# Minibinder design against an Ignavibacteria acyl-CoA thioesterase

Target, acyl-CoA thioesterase from Ignavibacteria: MFTKLVSINFFDTDAAGVLFFGNLFRLAHSAYEEFMSNGNFIRNYFLDNEFAIPIVHTEANYLKPILPSTQLKVELTVEELKESSFALEYFFVNENHAILAKAKTVHVFVSKKEWKKTPIPADVKSYLMKHVS

Starting binder: RLAAQDTNVKITIEVSGDGEAEGRMEFLDGTEFEVSIKIKGPLNSYEDFEELIEELDEEYEEYLRKREQ

Structure prediction before any mutation:
Amino acid sequence: MFTKLVSINFFDTDAAGVLFFGNLFRLAHSAYEEFMSNGNFIRNYFLDNEFAIPIVHTEANYLKPILPSTQLKVELTVEELKESSFALEYFFVNENHAILAKAKTVHVFVSKKEWKKTPIPADVKSYLMKHVS
Amino acid sequence: RLAAQDTNVKITIEVSGDGEAEGRMEFLDGTEFEVSIKIKGPLNSYEDFEELIEELDEEYEEYLRKREQ
């Protein structure tokens, strides 16, 4: 399980003092990028000329309000690992261990030349397997 | 704003290979909101994702205005 601590500022909330919806996905995507960087892969797949990793599906479940001045922990796991795709699950947990929101993203490795599915590279697959829940 | 004061909602976004995204919202009372959003390409970066979310938010706000009429 990969974790990232985040602090919710007033800038992240709307006029009612609750986390703006778009910022939940921003936090999830930031956690995703940091998680992948933690793999120390030989290739930087975010800037690679041969491969891309588009997101083809995303979900969010908003369970309880997320208030400003709240310290959250984003808990990230690999929910599913297939030949060319993987699914990440994100839990937004407060200091009292309550889950305030959940997110899921599905990522697919594709070749940029043909824009077709390709197998997940071996180094990436090995890293992802270490984080399967 | 989308999800500003709304809890107990599930948002699903499915991206097709032809550059369209379909967004769906499911509320606790069983109501649903669906919208098709044309995107300029795959969701490869934070900027692509942010643009999609902003468009979904605009469509949801329009839905709310019509719903209250």

All structures and outcomes here are computed predictions, untested by experiment.

## Trial 1

F49L shrinks a residue in the binder's first helix that packs against target F25 and T58. The variant is a better predicted binder and becomes the incumbent. Leucine only grazes those two residues, so added contact does not explain the gain. A smaller hydrophobic side chain may simply fit more easily.

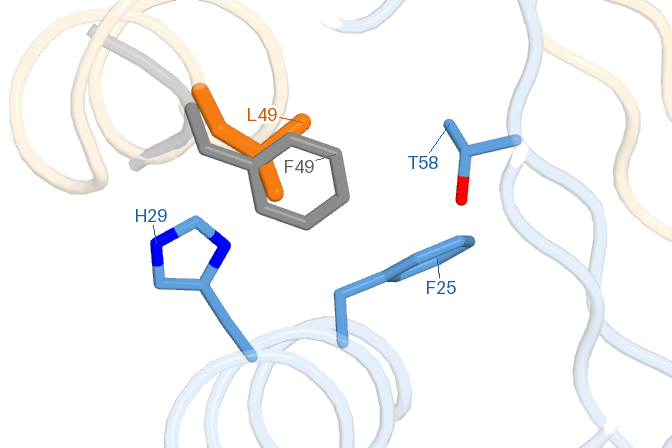
F49L beside target F25, H29 and T58, with the old side chain gray, the new one orange and target residues blue. Only one of the repeated predictions is pictured each time, with dashes for its possible hydrogen bonds; only those that persist from model to model count as bonds in the text.

## Trial 2

K10F and I13H change the binder's first strand, and P42I changes a loop. K10 forms a salt bridge with target E59, I13 has a backbone hydrogen bond and packing with target T58, and P42 rests on target W115. The combination is predicted to be strongly deleterious, with no reliable pose. Losing the charge pair, burying a polar histidine or loosening the loop could each contribute.

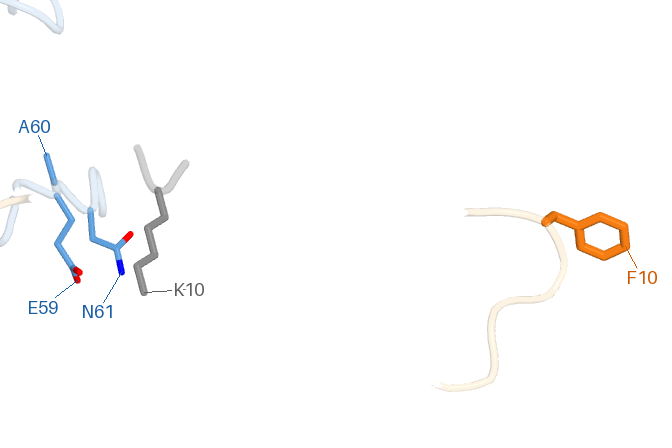
K10F overlaid on the earlier pose, with target E59, A60 and N61.

## Trial 3

L56K puts a charge at a first-helix position that has no consistent target contact in the incumbent. The variant is expected to be a much weaker binder and cannot be placed with confidence. L56 lies against target F21 in the starting design, so lysine probably brings its charge into hydrophobic surroundings.

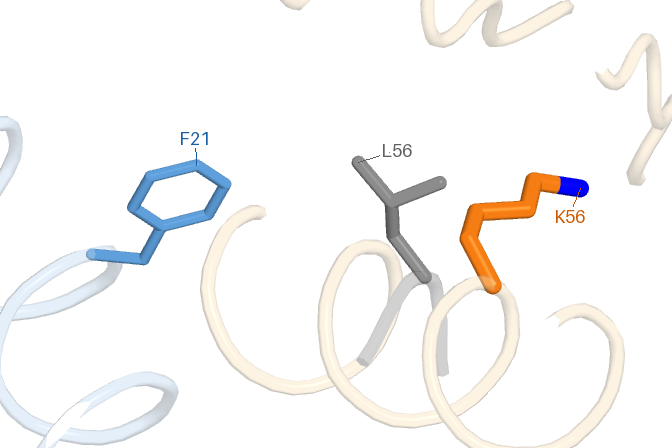
L56K with target F21.

## Trial 4

L49Q replaces the helix leucine that brushes target F25 and T58. The result is far inferior by the score, and its pose is uncertain. Glutamine is close to leucine in size, which suggests that this position needs a nonpolar side chain even though it makes little direct contact.

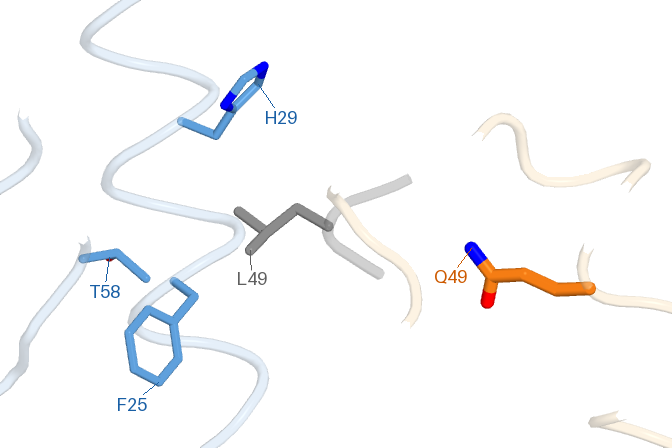
L49Q overlaid on the earlier pose, with target F25, H29 and T58.

## Trial 5

N8Q lengthens a first-strand residue that lightly touches target Y62 and L63. The mutation is predicted to be harmful. Q8 packs against target L63, and binder Y46 picks up target F25, so the contacts offer no clear reason for the decline.

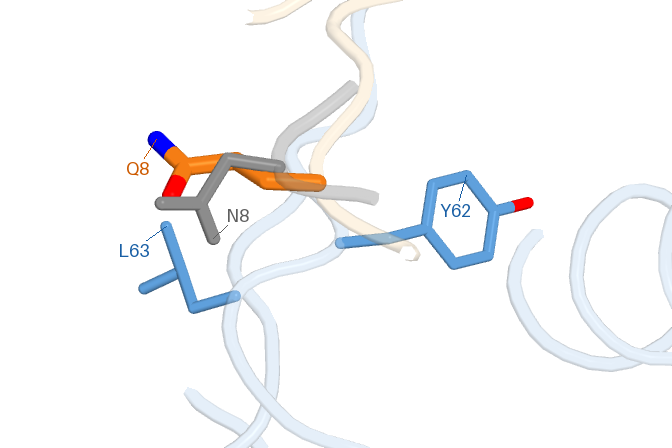
N8Q with target Y62 and L63.

## Trial 6

V9Q and I11L alter the first strand, together with L43I in a loop. Binder V9 packs on target Y62, and I11 on target F21, F25 and Y62. The backbones of V9, I11 and L43 hydrogen-bond to target Y62, A60 and I55, respectively. This variant is a poorer predicted binder.

The backbone bonds survive and I43 adds packing on target I55, but Q9 no longer packs on Y62 and L11 keeps only F25 of the three rings. Elsewhere, the binder gains contacts with target R26 and H29 and loses some with F21. Thinner coverage of the aromatic patch is a plausible cause, though no single mutation can be blamed.

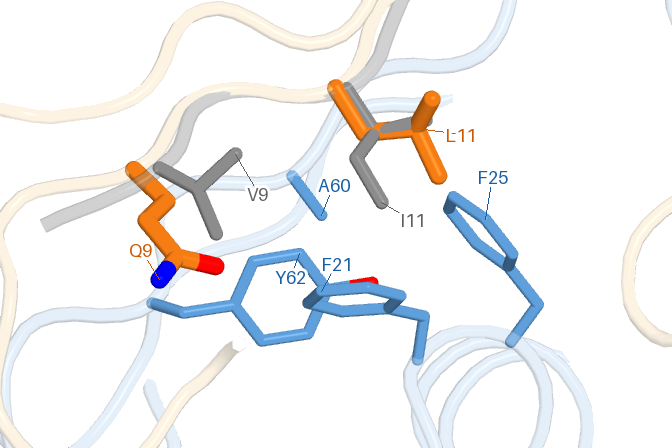
I11L and V9Q with target F21, F25, A60 and Y62.

## Trial 7

Q5W, I11H and Y46T span a loop, the first strand and the first helix. Binder Q5 touches target V18, I11 sits against target F21, F25 and Y62, and Y46 lies on target R26 and H29. Together they are predicted to be very harmful, and no dependable pose emerges. Histidine may be too polar for the aromatic patch, but the bulky tryptophan and the loss of the tyrosine ring are also suspects.

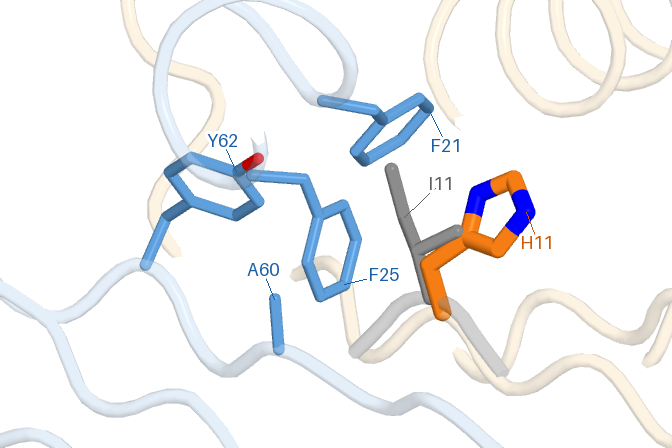
I11H with target F21, F25, A60 and Y62.

## Trial 8

V9I adds a carbon to the strand residue that packs on target Y62 and pairs with its backbone. The variant is inferior by the score. I9 keeps both interactions and binder Y46 gains target F25, but binder T12 and I13 lose their packing on target E59 and T58. The extra bulk may shift the strand enough to loosen it farther along.

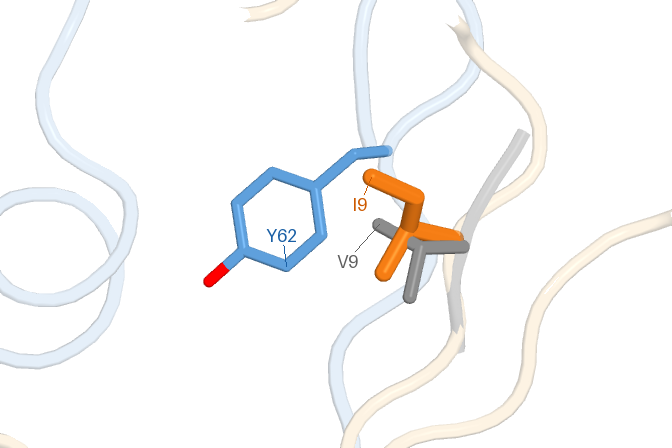
V9I with target Y62.

## Trial 9

Y46F removes the hydroxyl from the helix residue lying on target R26 and H29. A weaker binder is expected. F46 retains both contacts and, along with binder L49, now packs on target F25, while binder D57 loses target F21. The hydroxyl may suit the polar neighborhood of R26 and H29, although no specific hydrogen bond accounts for the difference.

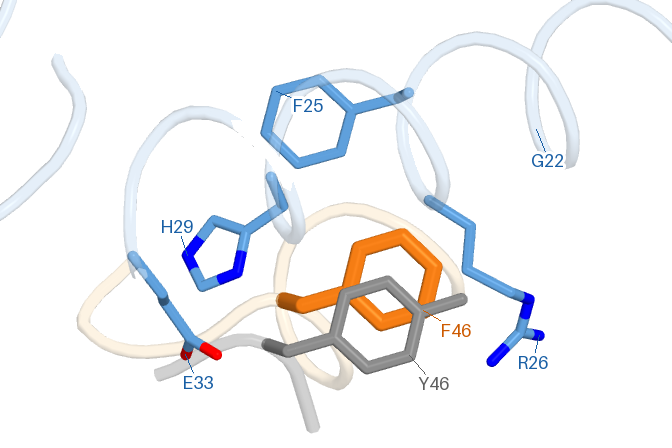
Y46F with target G22, F25, R26, H29 and E33.

## Trial 10

A4L, N44L and S45Y put larger hydrophobic side chains into the binder's loops. A4 packs against target Y62, N44 skims target A52, P54 and W115, and S45 grazes target H29. The variant is a far poorer predicted binder, without a trustworthy pose. Crowding at one of the small residues is possible, but the three effects cannot be separated.

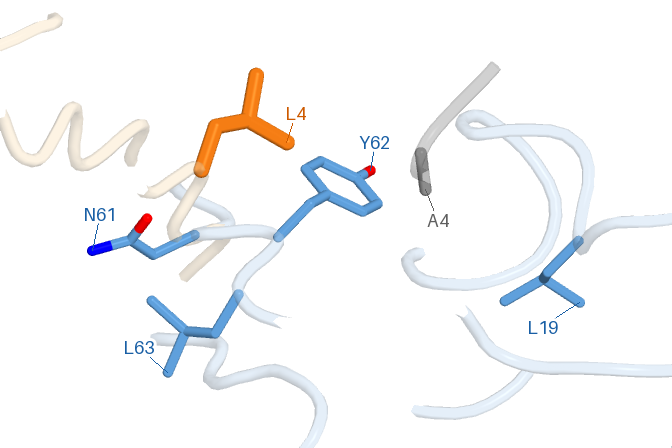
A4L overlaid on the earlier pose, with target L19, N61, Y62 and L63.

## Trial 11

L2S changes an N-terminal loop residue that packs on target F21. It comes with two helix mutations: L49M, where leucine lightly touches target F25 and T58, and L56I, where there is no persistent contact. The set is predicted to be deleterious.

S2 loses the target, M49 only brushes F25, I55 and T58, and I56 still makes no steady contact. Target F21 gains binder V9 and Y60 as partners but loses D57. Removing the leucine at position 2 may matter, as may a changed fit within the helix.

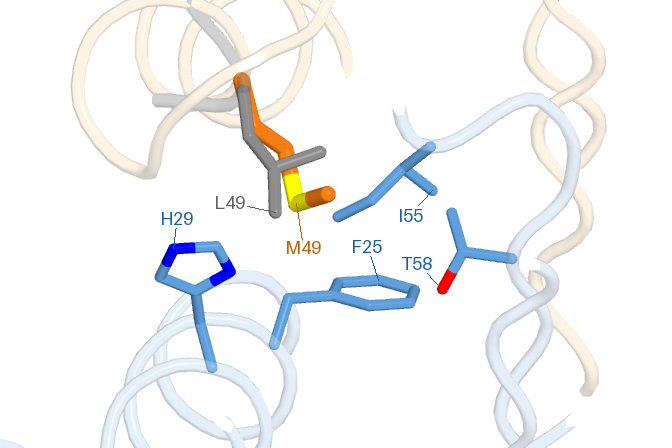
L49M with target F25, H29, I55 and T58.

## Trial 12

L2M, E14R and L43R affect two loops and the first strand. Binder L2 packs on target F21, E14 hydrogen-bonds to and packs on target H57, and L43 has a backbone bond to target I55. The variant is expected to be a weaker binder.

M2 loses its target contact, and both arginines make only glancing contacts, without the former hydrogen bonds. Binder Q5 gains a bond to the backbone of target I66, but the strand loses its salt bridge with target E59 and its packing on E59 and T58. Arginine is probably a poor substitute for glutamate opposite histidine, though that mutation is not tested alone.

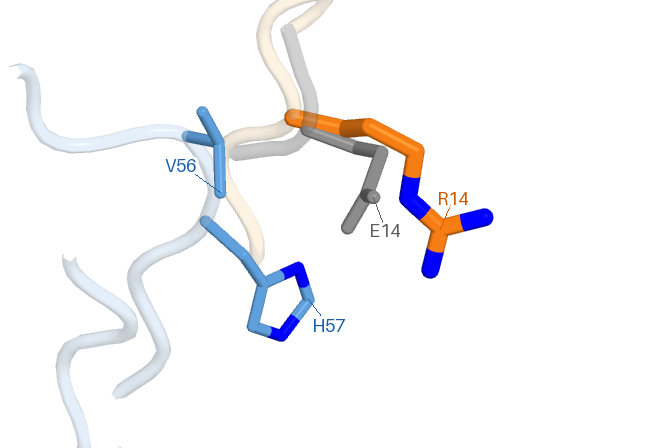
E14R with target V56 and H57.

## Trial 13

V15A trims a strand residue that packs on target V56 and pairs with its backbone. G41N and N44M change the loop before the first helix, where G41 has no stable target contact and N44 skims target A52, P54 and W115. The variant is far superior by the score and becomes the incumbent, carrying all three mutations forward alongside F49L.

A15 keeps the backbone bond but gives up the packing. Binder L43 now packs on target P54 and V56, while M44 takes over its backbone bond to target I55 and also packs there. N41 reaches target W115, and binder Y60 gains target F21. The smaller alanine may make room for the loop to reseat, but the credit belongs to the group. The gain comes despite losing the salt bridge from binder K10 to target E59.

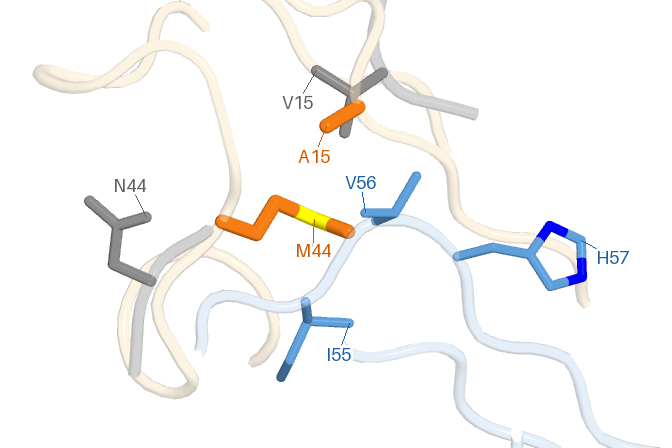
N44M and V15A with target I55, V56 and H57, the old binder overlaid on the new pose.

## Trial 14

L43Y enlarges the loop residue that now packs on target P54 and V56. It is predicted to be highly deleterious, leaving the binder's placement unresolved. A rigid ring with a polar tip probably cannot fit where leucine sits. The earlier isoleucine and arginine variants also fared worse, though both carried other mutations and began from a different loop arrangement.

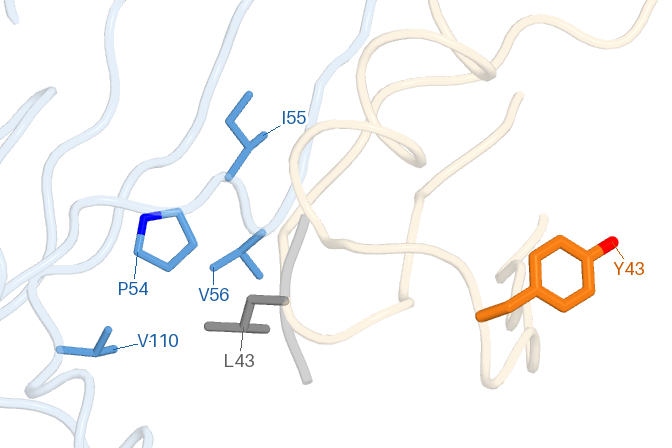
L43Y overlaid on the earlier pose, with target P54, I55, V56 and V110.

## Trial 15

N41T swaps the loop asparagine resting on target W115. The result is a much poorer predicted binder with no convincing pose. Glycine and asparagine both support a docked binder, and both adopt backbone angles that β-branched threonine resists, so loop geometry may be the cause.

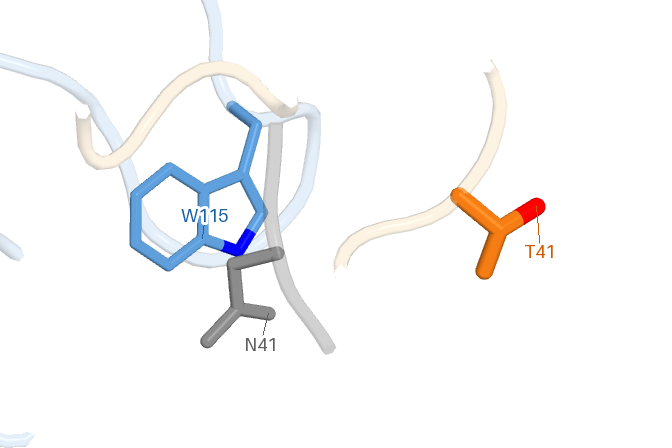
N41T overlaid on the earlier pose, with target W115.

## Trial 16

V9T puts a hydroxyl in place of one methyl on the strand residue facing target Y62. The mutation is predicted to be very harmful. T9 keeps the packing and the backbone bond, and binder L43 adds target V108, so lost contacts do not explain the drop. Partly burying the hydroxyl may be costly. Taken with the isoleucine and glutamine variants, this suggests a site that is both small and nonpolar.

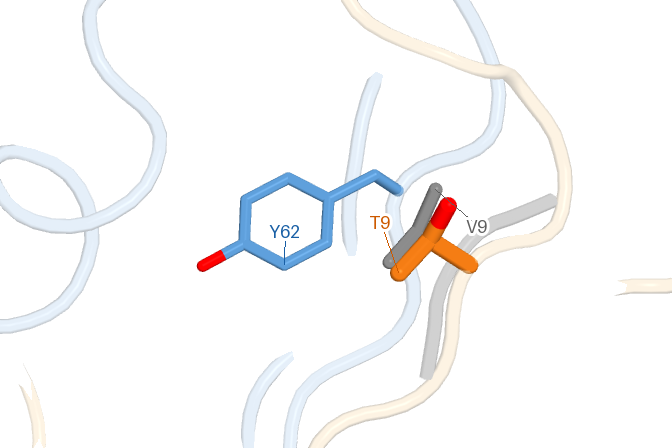
V9T with target Y62.

## What this target wants from a binder

The best design comes from trial 13 and carries V15A, G41N, N44M and F49L. It is expected to be a much stronger binder than the start, and its interface is predicted with confidence.

Final binder: RLAAQDTNVKITIEASGDGEAEGRMEFLDGTEFEVSIKIKNPLMSYEDLEELIEELDEEYEEYLRKREQ

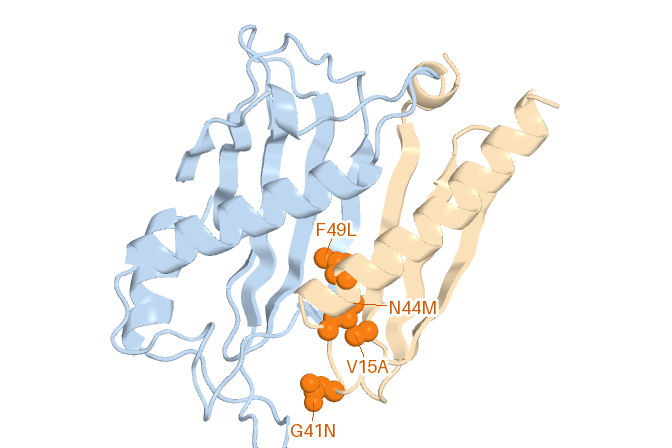
The final complex, with the target pale blue, the binder pale orange and side chains that differ from the start as orange spheres.

The predictions favor a binder strand that pairs with the target's strand. Binder positions 8, 9, 11, 13 and 15 make backbone bonds to target Y62, A60, T58 and V56, and M44 continues the pairing at target I55. Binder E14 hydrogen-bonds to target H57, whereas the salt bridge to target E59 appears dispensable.

The target's aromatic patch of F21, F25 and Y62 favors aliphatic partners: binder V9, I11, I13, I53 and L56, with L49 nearby and D57 and Y60 also covering F21. In the binder's loop, the favored arrangement has N41 and P42 on target W115, L43 on P54 and V56, and M44 on I55, together with a small alanine at strand position 15. Tyrosine is preferred to phenylalanine at binder position 46, beside target H29.

The predictions argue against polar or charged side chains at binder positions 9, 49 and 56, extra bulk at 8, 9 and 43, and threonine at 41. Added packing alone is a poor guide, since several variants gain contacts yet are predicted to bind more weakly.